# Changing a minibinder against a bacterial host attachment protein

The target is a bacterial host attachment protein.

Target sequence: MIYFRYMIIPKQFKAFKQPTLVVLAGQNKVYVYLGKDRQFELVSTFKTPGEWAFDKEGFEMRSSRVGGRMRTTGSVSNEKQDWREHVMHDHLYPQAIESIKTQLKSGLAQKVVVFAENKHLAIFKAKVKNSFGKNISFISKNFLKSPPEQILKSL

Starting binder: MSEEEFDEFFEEFIEEVREILEEFFPPGSVQAKAILDWLEVNKEYAKHMGISARRVLRGLYDYVMDQLEDLGMPEELKEQVRELYERFMRRLEQ

Predicted structure:
């Protein structure tokens, strides 16, 4: 769940001097915000469905009841984590990067700041490589569950 | 349901979601493409794990609605997706 879709930036924070994408990245989701002057709004959201959509009632109960694709409890946990990493690498981050590229090419944004914890930031950096030159910066902070004021303080 | 029937059913569902999204998102929308990509990825995962068609359909529907809510999309779009979901759910009850 996002904290906000749009806000006006209060005067105690600096306005954006140039249109800037503020990207919040994690294992299962990436939020892309656009900051322009005193406007701060969500422009893209990328989320894995995760197992909650299909397995809320107990994946282990289904596995023990239906024999066809049954896994051990430990094997199921490892398989779910492997899947999350697979889709992060092959779908989640590429989608976010494509959104960033589109907005920079169109001129809607001129700068990008990516926030993520160290582990995810390293992966994101590797997928970006030199695609954006000096127009992208990286900050090792996880703001996915943070109110917008915390993000604004870090810019 | 056979694997072929599952594939045909969900290919049809996802295509109809695409048609609805195209009425509300700009042509070439990265966001709409991502939503559809996640429907496909999760349909294939659920097939691999042997999850029933009924639960897969509900899960894909819930995912789309969560994305539309986060994006602040019009209620008209949400209503069309809900109507599509209900129609496909009724097909599973036959």
């Amino acid at each position: 769940m996002i904290y906000f879709r749009y806000m006006i930036i209060p005067k105690q924070f600096k306005a954006f001097k140039q249109p800037t994408l503020v990207v919040l990245a994690g294992q299962n989701k990436v939020y892309v915000y656009l900051g322009k002057d005193r406007q701060f709004e969500l422009v893209s959201t990328f989320k894995t469905p995760g197992e909650w959509a299909f397995d809320k009632e107990g994946f282990e109960m289904r596995s023990s009841r239906v024999g066809g694709r049954m896994r051990t409890t430990g094997s199921v946990s490892n398989e779910k984590q492997d899947w999350r990493e697979h889709v992060m690498h092959d779908h989640l981050y590429p989608q976010a990067i494509e959104s960033i590229k589109t907005q920079l090419k169109s001129g809607l944004a001129q700068k990008v700041v990516v926030f993520a914890e160290n582990k995810h930031l390293a992966i994101f950096k590797a997928k970006v490589k030199n695609s954006f030159g000096k127009n992208i910066s990286f900050i090792s902070k996880n703001f996915l569950k943070s109110p917008p004021e915390q993000i604004l303080k870090s810019l | 349901m056979s694997e072929e029937e599952f594939d045909e059913f969900f290919e049809e569902f996802i295509e109809e979601v695409r048609e609805i999204l195209e009425e509300f998102f700009p042509p070439g929308s990265v966001q709409a493409k991502a939503i559809l990509d996640w429907l496909e990825v999760n349909k294939e995962y659920a097939k691999h794990m042997g999850i029933s068609a009924r639960r897969v359909l509900r899960g894909l529907y819930d995912y789309v609605m969560d994305q539309l809510e986060d994006l602040g999309m019009p209620e008209e779009l949400k209503e069309q997706v809900r109507e599509l979901y209900e129609r496909f759910m009724r097909r599973l009850e036959q």

All structures and shifts in binding described here are computed predictions, not measurements.

## K47Q+V56L+L60F

Good or bad for binding: K47Q+V56L+L60F?

Prediction: Bad, by a large margin. In the binder's second helix, position 47 loses its backbone hydrogen bond to target Arg69. In the third, neither Leu56 nor Phe60 holds the target's Phe54, which Leu60 packed against. Binder His48 also loses target Glu79, suggesting a wider shift.

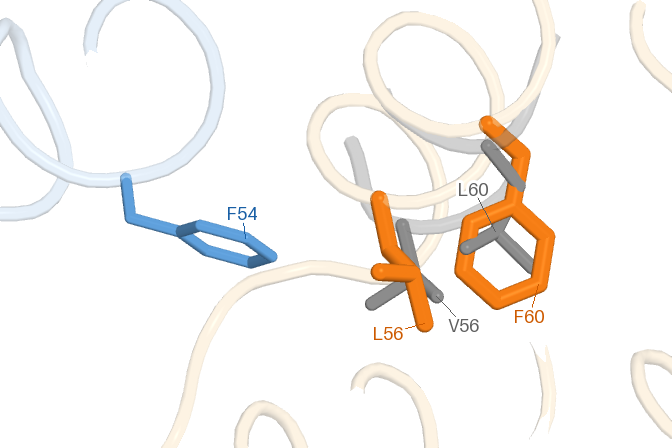
V56L and L60F near target Phe54, with old side chains gray, new ones orange and target residues blue. In every panel, a dashed line is a polar contact in that particular model; the text follows the consensus of the predictions, so the two can differ.

## M49H+V56L

Is M49H+V56L a good idea or a bad idea for binding?

Prediction: Good idea; affinity rises. Binder Met49, in the second helix, lay against target Phe59. His49 instead packs on target Arg62 and hydrogen-bonds to Glu79, a polar pairing methionine cannot offer. Binder Leu56 takes over from Leu60 against target Phe54, so V56L is not harmful in every setting. This becomes the best design so far.

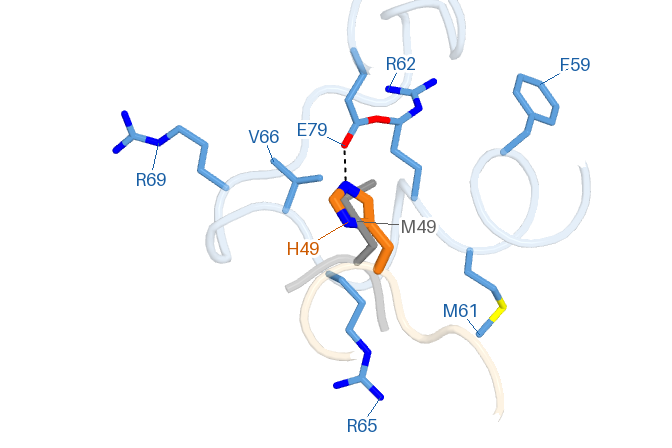
M49H with target Phe59, Arg62 and Glu79.

## Y45K+E69K

What is Y45K+E69K likely to do to binding?

Prediction: Greatly diminish it. The mutant has no reliable bound pose and is dropped. The ring of binder Tyr45 lay against target Phe54 and Trp83, while binder Glu69 made a backbone hydrogen bond to target Arg5. Lost ring packing or a new positive charge near Arg5 could be responsible.

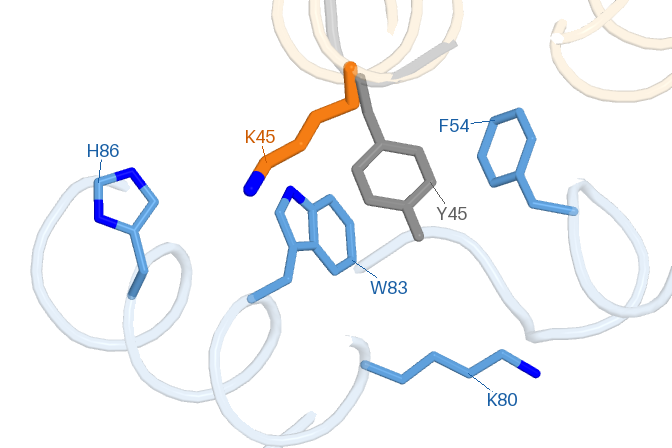
Y45K laid onto the earlier design's pose, near target Phe54 and Trp83.

## Q31Y+N42H+S52A

Good or bad for binding: Q31Y+N42H+S52A?

Prediction: Very bad. No dependable pose emerges. Binder Gln31 hydrogen-bonded to the backbone of target Thr45, and binder Asn42 packed on target Pro49 and Phe54. Rings may fit these second-helix sites poorly. Ser52, in a binder loop, had no lasting contact to lose.

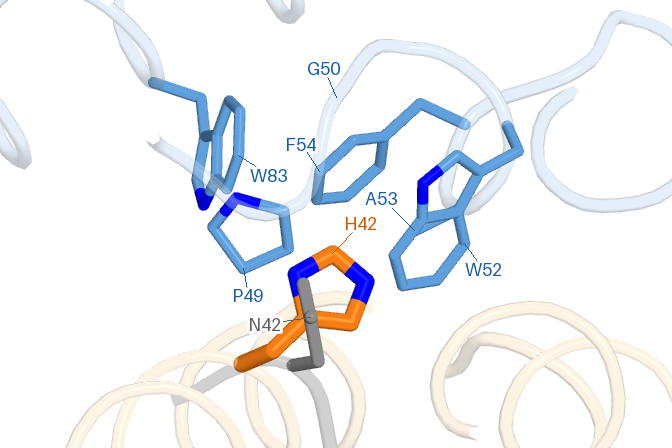
N42H near target Pro49 and Phe54.

## W38N+R54E+Q67M

Is W38N+R54E+Q67M a good idea or a bad idea for binding?

Prediction: Good idea; binding strengthens. Binder Asn38 gives up much of tryptophan's packing, including target Val87, His91 and Leu92. It still touches target Pro49 and hydrogen-bonds to Gln95 and the Lys47 backbone, so these polar links may matter more than bulk.

In the third helix, binder Met67 trades glutamine's hydrogen bond to the target Thr45 backbone for packing on Thr45 and Lys47. Binder position 54 has no steady contact either way. All three changes are carried forward, with the credit shared.

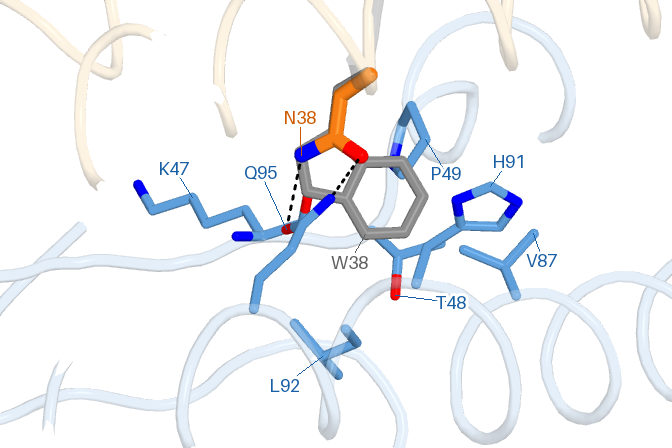
W38N among target Lys47, Pro49, His91 and Gln95.

## V30E+R58M+L71F+G72H

What is V30E+R58M+L71F+G72H likely to do to binding?

Prediction: Sharply diminish it, despite new contacts. Binder Glu30 hydrogen-bonds to target Ser99, Met58 reaches target Arg62, His72 bonds to target Arg5, and Phe71 keeps leucine's contact with target Thr45. However, binder Val30 packed on target Glu98, and an acid there may be repelled. Nearby, binder Asp37 loses its bond to target His91.

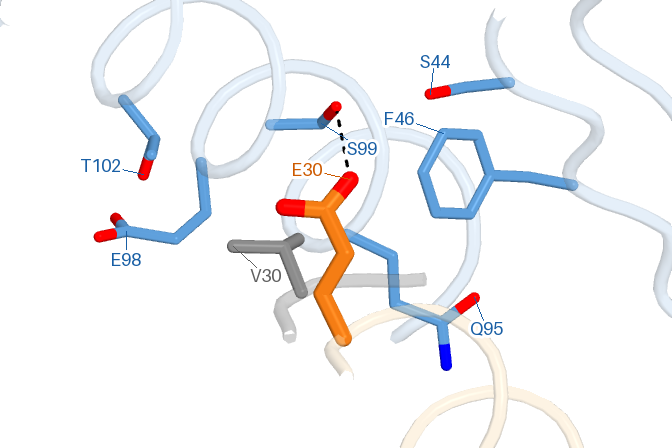
V30E near target Glu98 and Ser99.

## D70N+G72D

Good or bad for binding: D70N+G72D?

Prediction: Bad. Late in the third helix, binder Asn70 still packs on target Ile2 but loses aspartate's salt bridge to Lys47 and its backbone bond to Arg5. Binder Asp72, in the following loop, rests against target Arg5 without forming a salt bridge. The charge seems more useful at position 70.

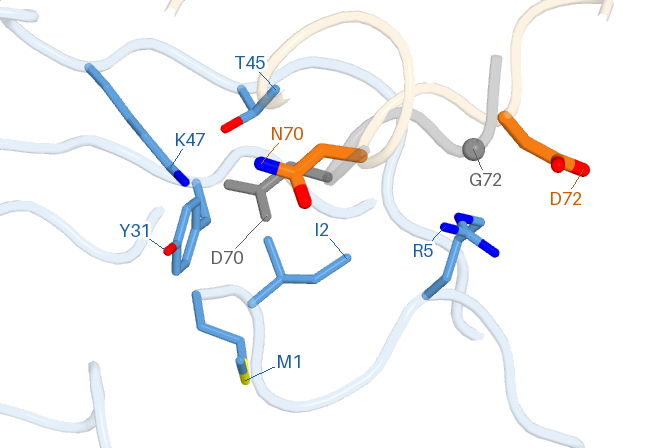
D70N and G72D near target Ile2, Arg5 and Lys47.

## Y45N+M67R+L71Y

Is Y45N+M67R+L71Y a good idea or a bad idea for binding?

Prediction: Bad idea; binding drops steeply. Binder Asn45 keeps target Trp83 but loses Phe54. Binder Arg67 and Tyr71 both hydrogen-bond to target Thr45, while binder Gln31 loses its bond there. Arg67 also brings positive charge close to target Lys47, a plausible cost where methionine was neutral.

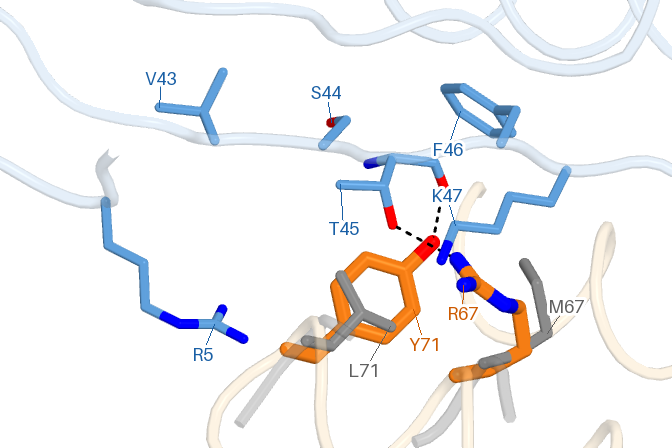
M67R and L71Y beside target Ser44, Thr45 and Lys47.

## A34N+N38W+G59Y+D70V

What is A34N+N38W+G59Y+D70V likely to do to binding?

Prediction: Diminish it greatly, leaving no trustworthy pose. Binder Ala34 sat against target Phe46 and Gln95, where asparagine may be crowded, and binder Val70 cannot form a salt bridge with target Lys47. Tyr59 adds bulk where the binder had no steady contact. Binder Trp38 was accommodated earlier, making it a weaker suspect alone.

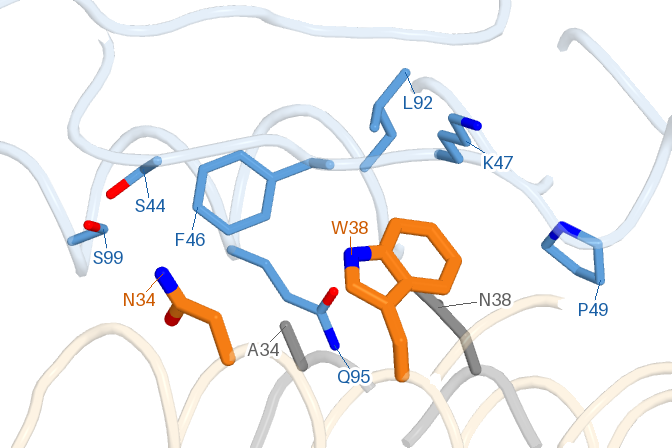
N38W and A34N near target Phe46, Pro49 and Gln95.

## E22A+D37T+Y45R+G59A

Good or bad for binding: E22A+D37T+Y45R+G59A?

Prediction: Good. Binder Arg45 keeps tyrosine's packing on target Phe54 and Trp83 and adds a salt bridge to Glu79. Its flat, charged tip may suit aromatic rings beside an acid; charge alone did not rescue the Lys45 mutant.

Binder Thr37 gives up aspartate's hydrogen bonds to target His91 and Gln95, so these appear dispensable. Binder Ala59 only grazes target Trp52 and Ala53, and position 22, in the first helix, still has no steady contact. All four changes join the best design so far.

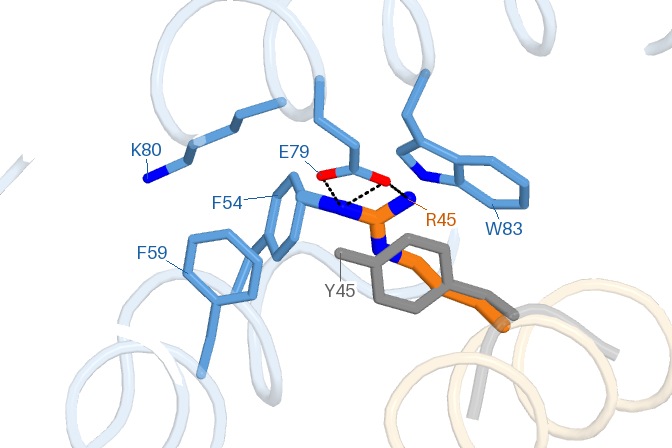
Y45R with target Phe54, Glu79 and Trp83.

## V30K+Q31Y+T37D

Is V30K+Q31Y+T37D a good idea or a bad idea for binding?

Prediction: Bad idea; binding falls sharply and no convincing pose remains. Binder Val30 packed on target Phe46, Glu98 and Ser99, where a long, charged lysine may fit poorly. Tyr31 again removes the amide that bonded to the target Thr45 backbone. Binder Asp37 was tolerated before, so it seems the least likely cause.

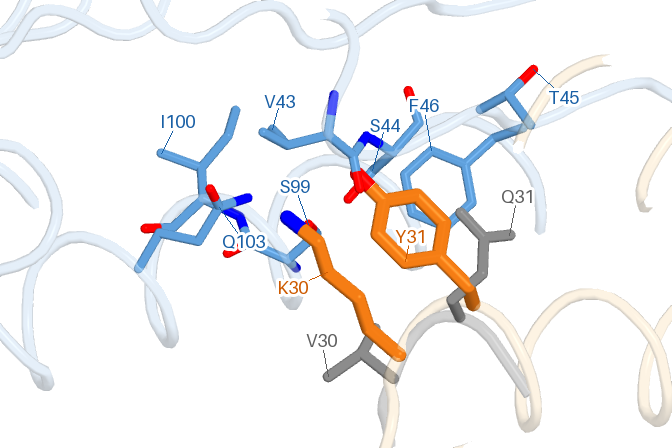
Q31Y and V30K laid onto the earlier design's pose, near target Thr45, Phe46 and Ser99.

## N38D+L71F

What is N38D+L71F likely to do to binding?

Prediction: Severely diminish it; the pose becomes unreliable. Binder Asn38 bonded to target Gln95 and the Lys47 backbone. Asparagine and tryptophan can both donate hydrogen bonds from their side chains, whereas aspartate normally cannot, which may explain the loss. Binder Phe71, replacing leucine against target Thr45, could also contribute.

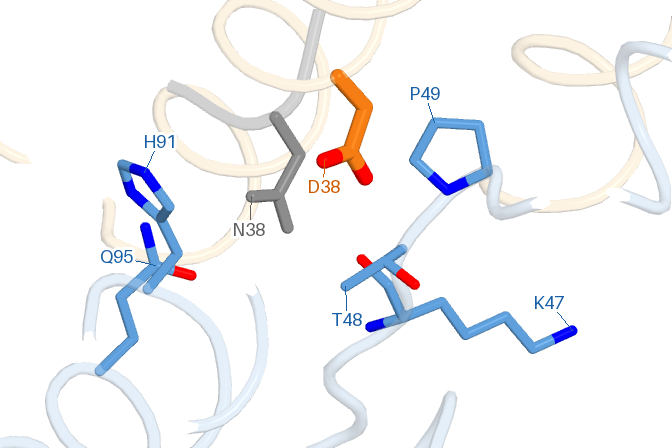
N38D near target Lys47, Pro49 and Gln95.

## I51V+M67L

Good or bad for binding: I51V+M67L?

Prediction: Neither good nor bad. Binder Leu67 packs on target Thr45 and Lys47 as methionine did, suggesting either hydrophobic chain serves. In the loop, binder Val51 touches target Trp52 where isoleucine had no steady contact, with no net benefit. The best design so far stays unchanged.

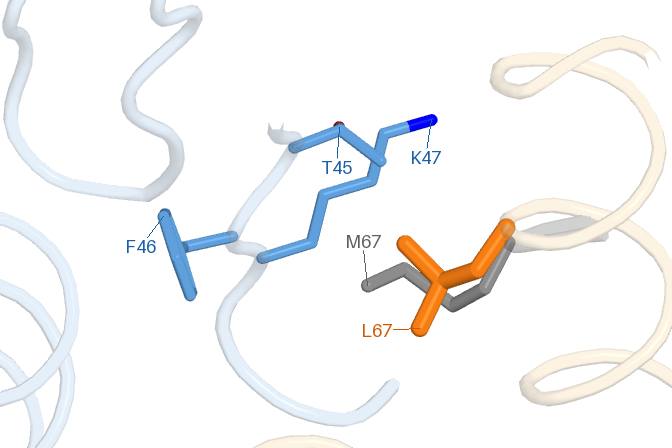
M67L beside target Thr45, Phe46 and Lys47.

## Q31T+R45H+Y63N+L71M

Is Q31T+R45H+Y63N+L71M a good idea or a bad idea for binding?

Prediction: Bad idea; binding weakens greatly, with no credible pose. Binder Gln31 and Leu71 held target Thr45, and binder Arg45 paired with target Glu79. Binder Tyr63 bonded to the target Lys47 backbone and packed on Pro49 and Trp52. The shorter Thr31, His45 and Asn63 may not reach these partners, though no single cause can be separated out.

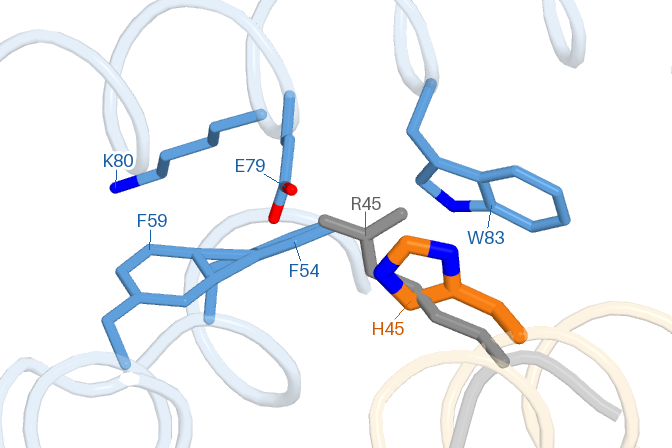
R45H near target Phe54, Glu79 and Trp83.

## K33E+R55Y

What is K33E+R55Y likely to do to binding?

Prediction: Likely diminish it. Reversing the charge at binder position 33 removes a salt bridge to target Glu98. Binder Tyr55 packs on target Trp52, where arginine only brushed Lys56, Glu57 and Gly58, but this apparently does not compensate. The mutant is dropped.

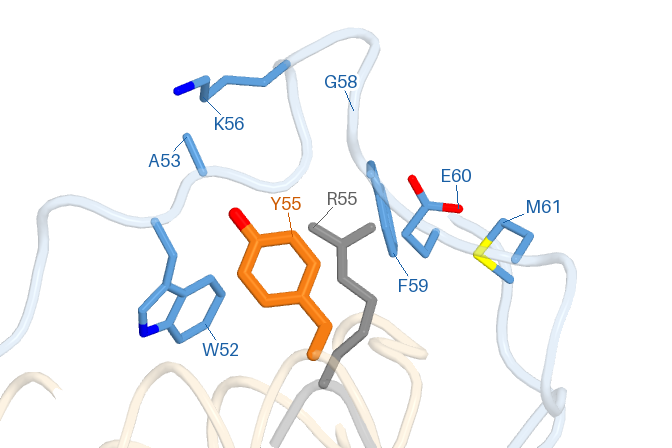
R55Y near target Trp52, Lys56 and Gly58.

## The final design

The best design overall carries E22A+D37T+W38N+Y45R+M49H+R54E+V56L+G59A+Q67M. It has a confidently modelled interface and is predicted to bind far better than the starting binder.

Final sequence: MSEEEFDEFFEEFIEEVREILAEFFPPGSVQAKAILTNLEVNKERAKHHGISAERLLRALYDYVMDMLEDLGMPEELKEQVRELYERFMRRLEQ

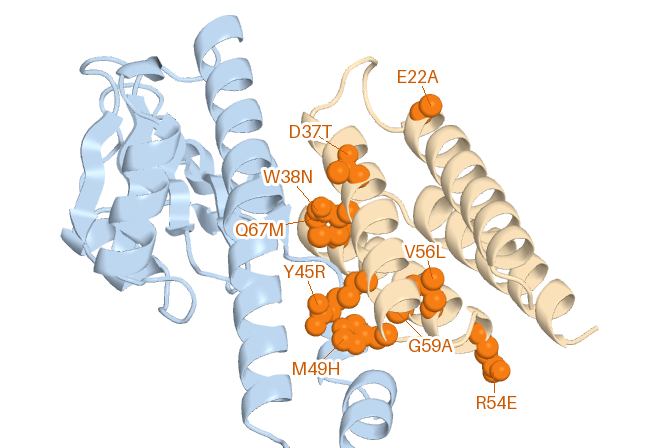
The final complex, with the target pale blue, the binder pale orange and side chains that differ from the start as orange spheres.

## What this target wants

The binder's second and third helices carry the interface. Every mutant combines changes, so preferences at single positions are inferences.

Along the target's Thr45 to Pro49 stretch, the predictions favor hydrogen bonds to the backbone from binder Gln31, Asn38 and Tyr63. They also favor nonpolar packing there, with compact Val30 and Ala34, methionine or leucine at 67, and Leu71. Binder Val41 and Asn42 cover target Pro49.

Charges are best matched to their neighbors: binder Asp66 and Asp70 with target Lys47, binder Asp62 with target Lys56, and binder Lys33 with target Glu98. Around target Phe54, Trp83 and Glu79, the predictions favor binder Arg45, which both packs and pairs, with His49 as a further partner for Glu79.

They disfavor mutants that put a charge at binder position 30, an acid at 33 or 38, arginine at 67 or an aromatic ring at 71, and those that replace Gln31 or Asp70. Extra contacts alone do not ensure better predicted binding.